# Changing a minibinder against ribosome-binding factor A

The target was ribosome-binding factor A from Bacteroidota.

Target sequence: MESKRQQKHAKLLQKELGEIFQKEARHLVGKAMVTITRVMVSPDLGVAKVYLSFLLTDPQQTYELINDHKKEIRLYLSKRIGKSVRIIPELAFFPDDSASYAQHMDKVIGNLNIPPAPEEEEEDEDEDDN

Starting binder sequence: SEMEERAEGFAEALIEQVRREKARYGLTNAQARALFRYIAPFVEDYFRSMLSLEEDLSEREKRRLMRELRRLLREAEREFQ

Predicted structure:
């Protein structure tokens, strides 16, 4: 169970890292939408586990770029909050695409409320080319 | 500008995403259009958030860029008409 101090720190990190992905590190994200779904901070505040969900891209490629640049991302974080906090945690990034977007997309598709169409005797072949 | 290119990129990425889901789940055009309309507001909110971080853009320019994104999204949605 995380302490109130850990929870407060995790909330700050989630906000600041979200903004970093949209500004300082947007070149790593490209056309993707990156959502931080969860941040878990160690009891001594020295390590933060950051869980990422992606939309509009291949998640593995975007995750690999972010992970390869985690020290750069930590530098951006330190520039934003270094005067506000005593400890800037080491960052560990993890993909979380199975929990958030994929499950949500399956639910949305299952709940799409489209008026009954004529029977599905044919598929839209022109959409399968890409 | 960079933000105009990003608006174009987001619209392109959304249509590509809906194409993939359409193929994966065997969706009709009507279902793909509904999926597009479901996701589009999240894309708009994400782009709006990104614009809010741009200190060198006026509020007028941010509104113009949002209008441009909406236009691009409406054009992209036509694929599923």
């Amino acid at each position: 169970m995380e302490s109130k101090r850990q929870q407060k720190h995790a909330k700050l990190l989630q906000k600041e890292l979200g903004e970093i992905f949209q500004k300082e590190a947007r070149h790593l994200v490209g056309k993707a939408m990156v959502t931080i779904t969860r941040v878990m901070v160690s009891p001594d505040l020295g390590v933060a586990k950051v869980y990422l969900s992606f939309l509009l891209t291949d998640p593995q490629q975007t995750y690999e770029l972010i992970n390869d640049h985690k020290k750069e991302i930590r530098l951006y974080l330190s520039k934003r909050i270094g005067k506000s906090v005593r400890i800037i945690p080491e960052l560990a990034f993890f993909p979380d695409d199975s929990a958030s977007y994929a499950q949500h997309m399956d639910k949305v598709i299952g709940n799409l409320n489209i008026p009954p169409a004529p029977e599905e005797e044919e598929e839209d072949e022109d959409e399968d080319d890409n | 500008s960079e933000m105009e290119e990003r608006a174009e990129g987001f619209a392109e990425a959304l249509i590509e995403q809906v194409r993939r889901e359409k193929a994966r789940y065997g969706l009709t055009n009507a279902q793909a259009r509904a999926l597009f309309r479901y996701i589009a507001p999240f894309v708009e909110d994400y782009f709006r958030s990104m614009l809010s971080l741009e200190e060198d853009l006026s509020e007028r320019e941010k509104r113009r860029l949002m209008r441009e994104l909406r236009r691009l999204l409406r054009e992209a949605e036509r694929e599923f008409q």

Every structure here was a computed model of binder and target together, and every outcome a prediction drawn from such models, with nothing measured.

## R20Q and L35W

The first candidate combined R20Q in binder helix 1 with L35W in helix 2. The calculation rated it about level with its parent, the best design so far. Binder L35 had packed on target M105, and the larger tryptophan also reached Y101, H104 and V108. However, the pose shifted, binder Y25 left target I109, and position 20 lost its faint contact with target L56 and T57. Gains and losses may have cancelled, and neither change was kept.

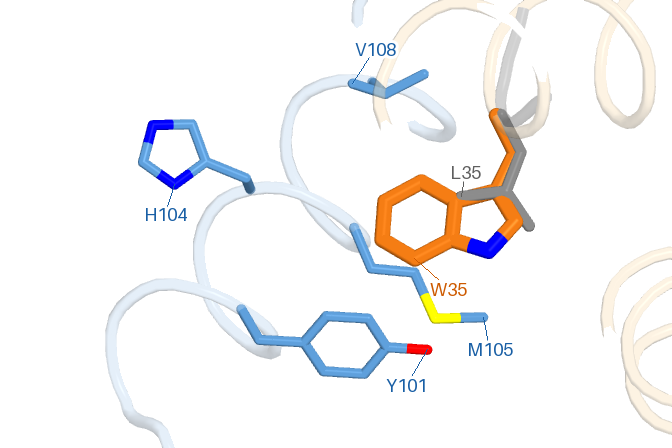
L35W beside target Y101, H104, M105 and V108, with the old binder laid onto the new pose, the old side chain gray, the new one orange and target residues blue. These views use one predicted model apiece and draw its polar contacts as dashes; the description keeps to bonds found in a majority of the models.

## E2R

Reversing a charge at the start of helix 1, E2R, left the predicted stability about the same. Binder E2 had formed a salt bridge with target R26, whereas the arginine found no steady partner. Target R26 also lost its bridge to binder E54 but gained a hydrogen bond from binder Y46, perhaps in compensation. The parent stayed.

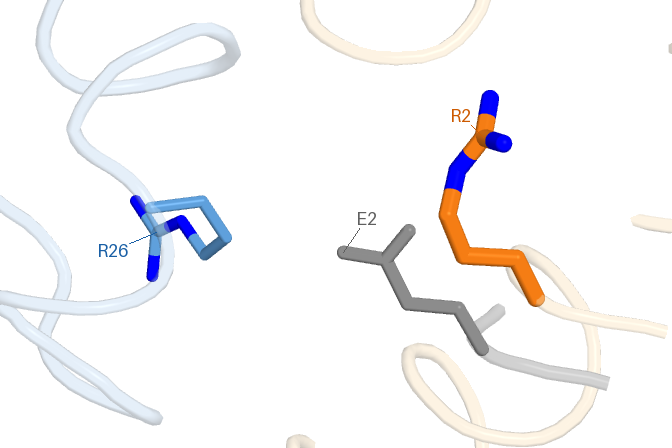
E2R, shown with target R26.

## A13E

A13E, further along helix 1, was predicted to destabilize the complex. The alanine had rested on target L56, and the glutamate touched both L56 and target K31 without forming a salt bridge. A likely cost was partly burying a charge against a leucine, so the alanine was retained.

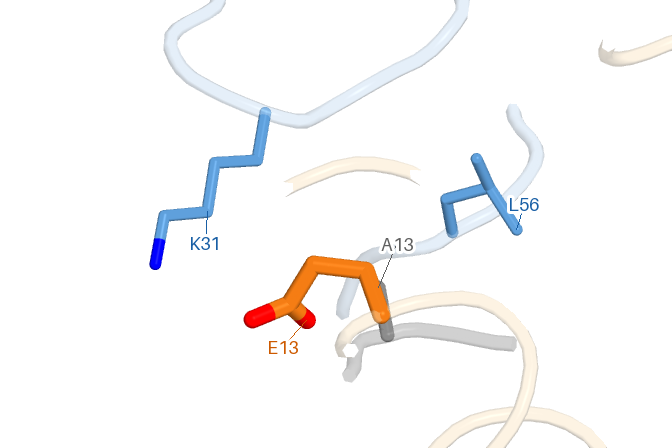
A13E beside target K31 and L56.

## L35K and E79H

Next came L35K in helix 2 with E79H in helix 3, a pair disfavored by the calculation and dropped. The lysine kept the leucine's contact with target M105 and added I109, while binder F10 reached target L56. Binder position 79 had no steady contact in either form. Placing a charge among hydrophobic side chains plausibly outweighed the added packing, although the two changes were not separated.

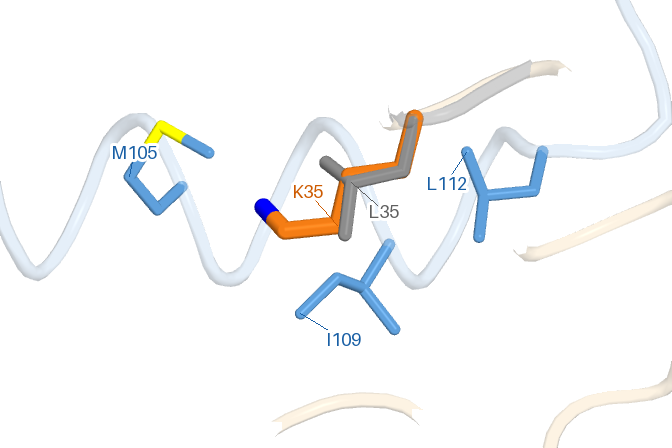
L35K with target M105, I109 and L112, the old binder overlaid on the new pose.

## E2P

With E2P, the model found the binder about as likely to bind as before. Proline gave up the salt bridge to target R26 and made no lasting contact of its own. It is often tolerated in the first turn of a helix, and as with E2R, the bridge appeared dispensable. The change was not adopted.

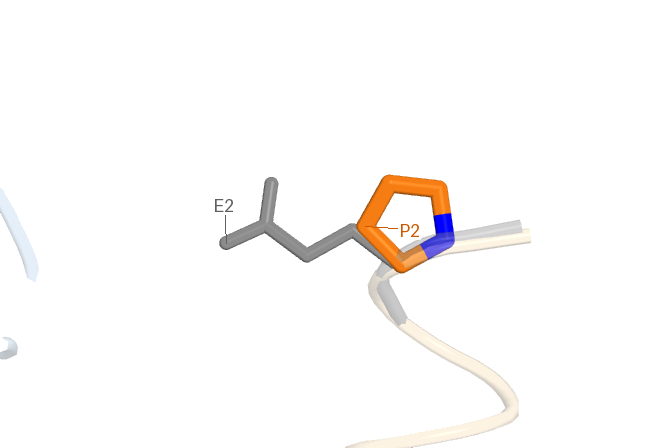
E2P, with the old binder overlaid on the new pose and no target residue near enough to draw.

## Q31L and P41R

Two changes in helix 2, Q31L and P41R, were together predicted to stabilize the complex. Binder Q31 had lain against target I114; in a shifted pose, the leucine met target L112, and binder F10 gained target L56. Neither residue at binder position 41 held a steady contact.

Leucine suits a hydrophobic neighbor, and replacing a proline within a helix can restore backbone hydrogen bonding. Either could have contributed, and both changes passed into the new parent.

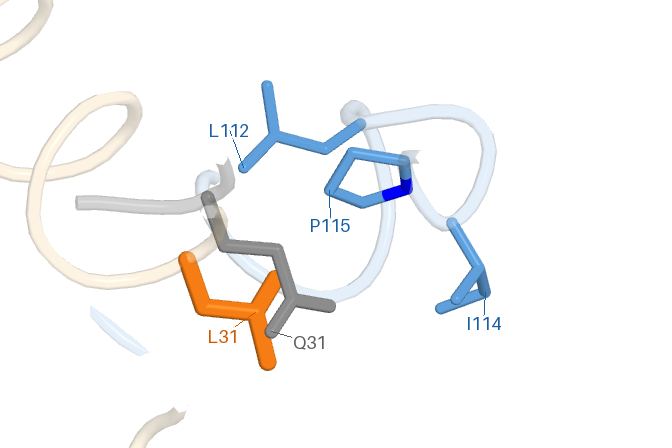
Q31L near target L112, I114 and P115.

## S49K and L53Y

S49K and L53Y, toward the end of helix 2, were strongly disfavored by the calculation. Binder S49 had hydrogen-bonded to target Q22, which the lysine only grazed. Binder L53 had packed on target E19 and K23; the tyrosine packed on E19 and Q22 and kept the backbone hydrogen bond to K23.

The pose moved, adding contacts with target M105 and I109 but parting binder F10 from target L56 and binder M50 from target R26. The larger pair may have fitted poorly around target Q22, and it was discarded.

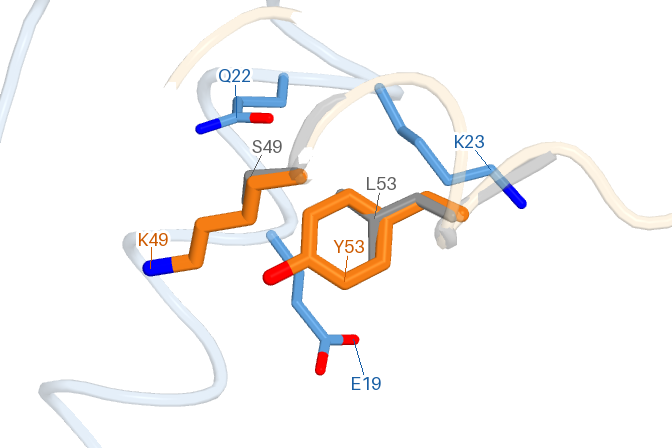
L53Y and S49K with target E19, Q22 and K23, the old binder overlaid on the new pose.

## F42L

By the model, F42L in the middle of helix 2 made the candidate more likely to bind. The phenylalanine had only brushed target M33, L55 and H104, and the leucine brushed just the first two. The pose shifted, and binder R6 lost its hydrogen bond to the backbone of target G30. These contacts did not explain the gain, though a smaller side chain might have let the helix settle better. F42L joined the parent.

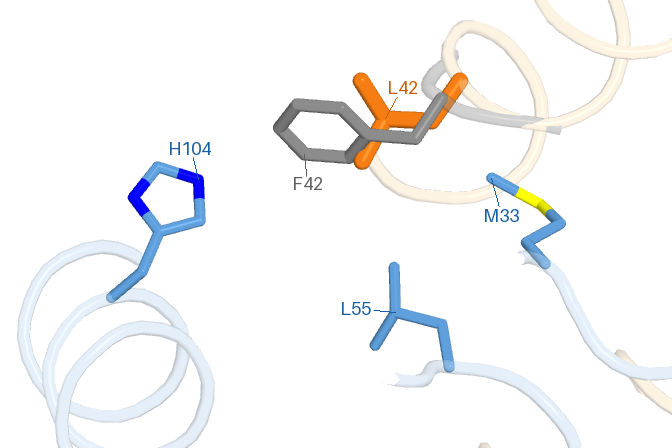
F42L among target M33, L55 and H104.

## Y46T

Y46T, also in helix 2, was predicted to destabilize the complex greatly. The tyrosine had packed on target Q22 and M33 and hydrogen-bonded to the backbone of V34. The model could not place the candidate reliably, so its contacts remained unknown. Threonine was presumably too short to do the tyrosine's work, and the parent stood.

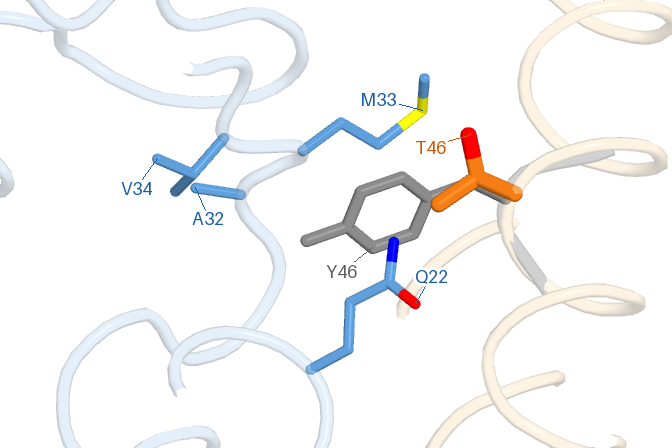
Y46T with target Q22, A32, M33 and V34, the candidate laid onto the parent's pose.

## R6Y

Back in helix 1, R6Y was favored by the calculation. Binder R6 had packed on target R26, bringing two positive charges close together. The tyrosine kept that packing, hydrogen-bonded to the same residue's backbone and reached target K31. As the pose adjusted, binder F10 gained target A32 and binder V43 lost a contact with target L56. A neutral ring probably relieved the repulsion while offering a broad face to the long target side chains. R6Y was carried forward.

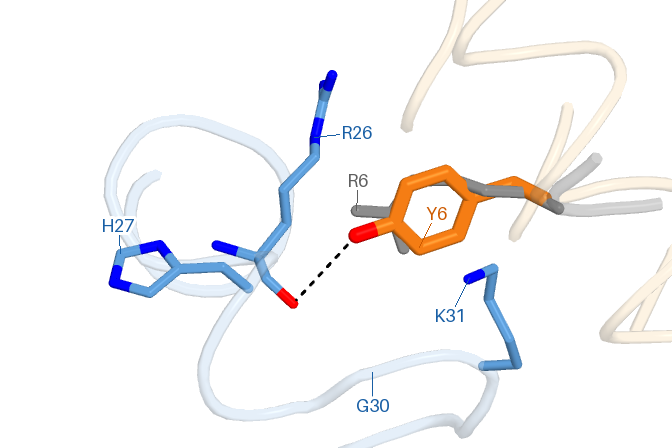
R6Y beside target R26, H27, G30 and K31.

## G9S

One helical turn along, G9S made binding less likely in the model. Glycine and serine both had only a glancing contact with target K31, but binder F10 came off target A32 and binder I39 off target Y101. Even a small side chain may have disturbed the neighboring fit, although the local contact gave no clear reason. The glycine stayed.

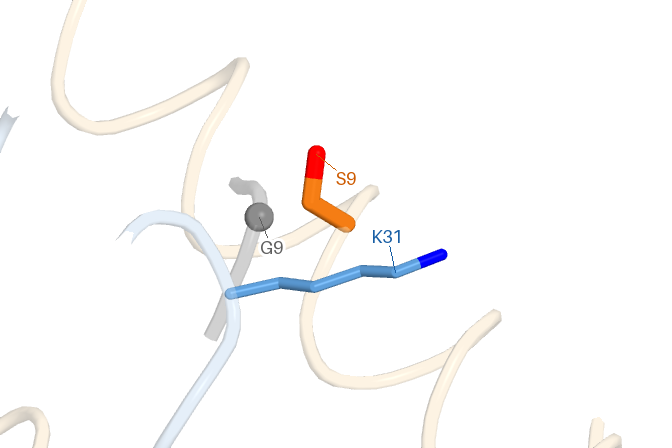
G9S next to target K31.

## L53D

For L53D, near the end of helix 2, the prediction was a large loss of stability. The leucine had packed across target E19, Q22 and K23, with a hydrogen bond from its backbone to K23. Aspartate scarcely reached any of them. Binder Y6 also lost its hydrogen bond, and binder F10 its contact with target A32. A short, charged side chain probably offered too little packing surface and may have been repelled by target E19. It was not kept.

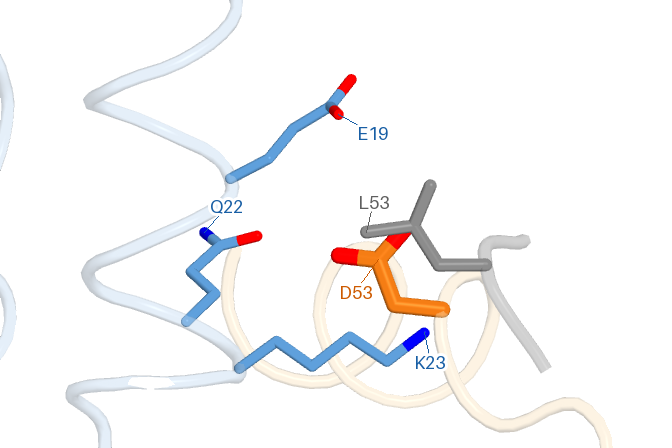
L53D with target E19, Q22 and K23.

## M50R

The calculation also weighed M50R in helix 2, and heavily disfavored it. Methionine had packed on target Q22 and R26. Arginine stayed on Q22 and hydrogen-bonded to its backbone, but brought a positive charge close to R26. Binder Y46 gained a backbone hydrogen bond to target Q22, while binder Y6, F10 and L53 all lost contacts. Repulsion from target R26 was a reasonable explanation, mirroring R6Y, and the methionine remained.

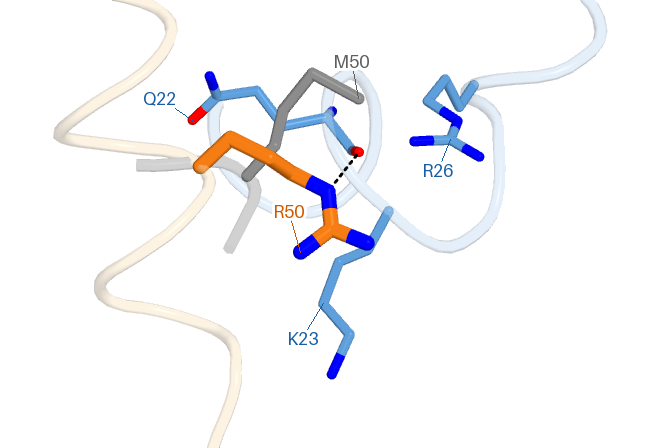
M50R beside target Q22, K23 and R26.

## E5D and Y46F

Combining E5D in helix 1 with Y46F in helix 2 gave a candidate far less likely to bind, by the model. Binder position 5 lost only a marginal contact with target K31. The phenylalanine still packed on target Q22 and M33 and added T35, but without a hydroxyl it could not hydrogen-bond to the backbone of target V34. The pose shifted, and binder F10 left target A32. The missing hydroxyl was the likelier cause, though this pair alone could not establish that. Both changes were set aside.

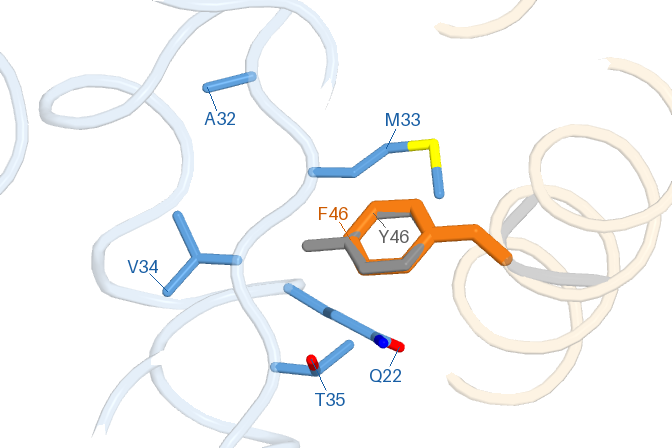
Y46F with target Q22 and A32 through T35, the old binder overlaid on the new pose.

## E5D

On its own, E5D was predicted neither to stabilize nor to destabilize the complex, and the parent was retained. Aspartate, like glutamate, just skimmed target K31. This pointed to Y46F as the source of the previous loss, and suggested that an aromatic ring at binder position 46 was not enough without its hydroxyl.

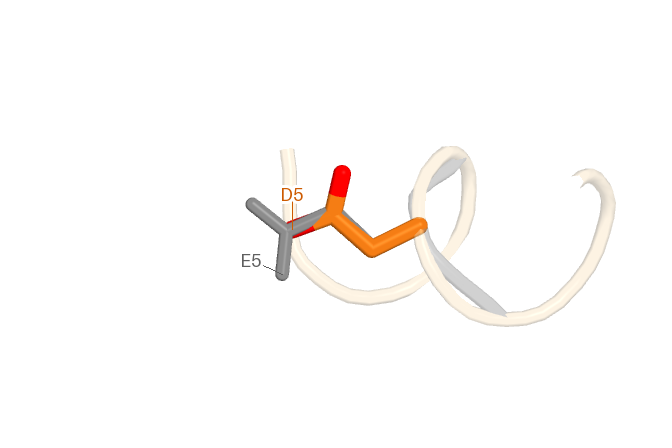
E5D, with the old binder overlaid on the new pose and no target residue close enough to show.

## S49K and L53Y on the later parent

S49K and L53Y returned on a parent now carrying F42L and R6Y, and were again predicted to destabilize the complex severely. The lysine packed on target Q22 without replacing the serine's hydrogen bond. The tyrosine touched target E19, Q22 and K23, as the leucine had, but lost the backbone hydrogen bond to K23. Binder F10 and I39 slipped off target A32 and Y101, respectively. Both attempts sacrificed the hydrogen bond to target Q22, but neither isolated its role. The pair was dropped again.

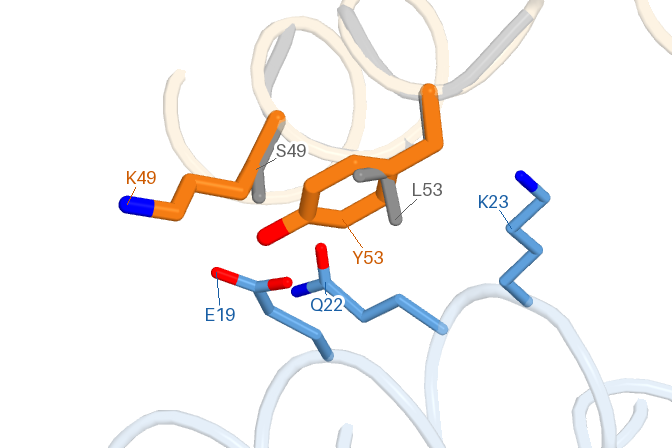
L53Y and S49K beside target E19, Q22 and K23, with the old binder superimposed on the new pose.

## Y38H

Y38H in helix 2 was neither favored nor disfavored by the calculation. The tyrosine had packed on target H104; histidine kept that contact, added a hydrogen bond to it and reached target V108. In the shifted pose, binder I39 traded target Y101 for H104. Either ring apparently served here, and the parent kept its tyrosine.

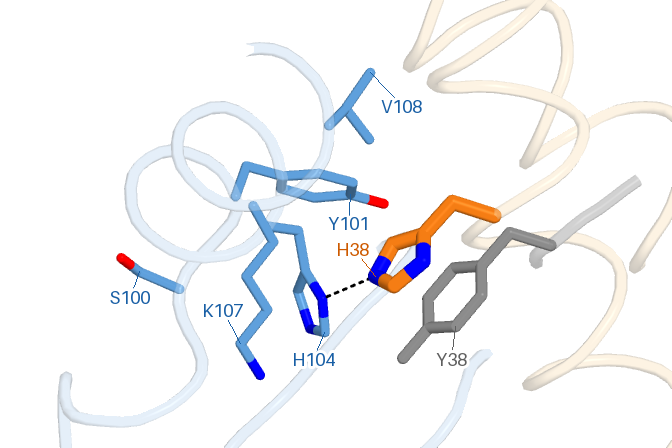
Y38H with target S100, Y101, H104, K107 and V108, the old binder overlaid on the new pose.

## V43I

Adding one carbon in helix 2, V43I, made no appreciable difference to predicted stability. Valine had packed on target M33, and isoleucine reached both M33 and L56, while binder L42 also settled against target M33. This hydrophobic patch seemed adequately covered by valine, which stayed.

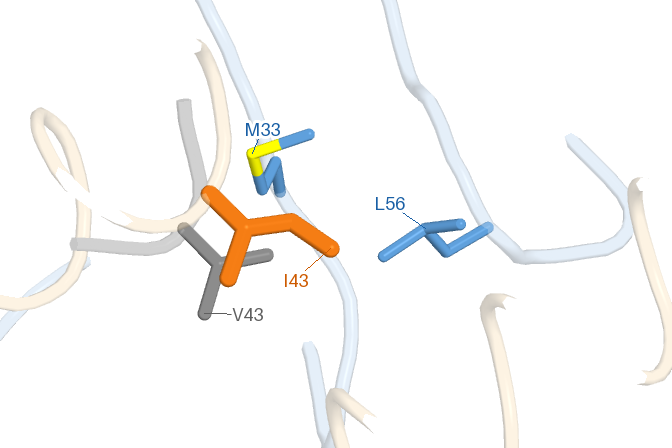
V43I against target M33 and L56.

## The resulting design

The best design overall carried R6Y, Q31L, P41R and F42L. By the model it was far more likely to bind than the starting binder, and its interface was predicted with confidence.

Final binder sequence: SEMEEYAEGFAEALIEQVRREKARYGLTNALARALFRYIARLVEDYFRSMLSLEEDLSEREKRRLMRELRRLLREAEREFQ

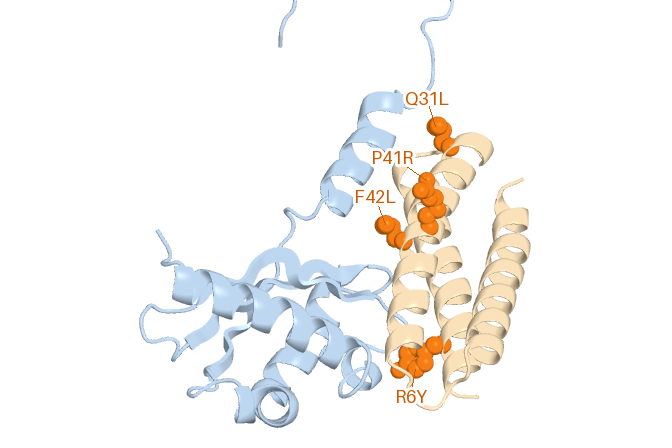
The whole final complex, with the target pale blue, the binder pale orange and the side chains that differ from the start as orange spheres.

## What the predictions favored for this target

The sharpest preferences lay where binder helix 2 met target E19, Q22, K23, R26, M33 and V34. The predictions favored tyrosine at binder position 46, with a ring for packing and a hydroxyl for the target backbone, and hydrophobic side chains at 50 and 53, here methionine and leucine. A small hydrogen-bonding serine at 49 belonged to the same arrangement, although it was never changed alone. From helix 1, a neutral tyrosine at position 6 suited target R26 better than arginine.

Hydrophobic packing carried much of the remaining interface: binder F10 on target K31 and A32, binder A13 and L14 on target L56, binder I39 on target L55 and Y101, and binder L35 on target M105. Leucine was preferred to phenylalanine at binder position 42, and leucine at 31, facing target L112, was favored together with replacing the proline at 41. Binder positions 2, 5, 38 and 43 tolerated the alternatives tried.

The predictions argued against a positive charge held close to target R26, against shortening binder Y46 or removing its hydroxyl, and against enlarging binder positions 49 and 53 together. They also disfavored serine at binder position 9 and the charged side chains tried at 13, 53 and, less certainly, 35. Extra contacts alone often brought no predicted gain; what seemed to matter was whether a side chain's size, charge and hydrogen bonding matched the patch of target it faced.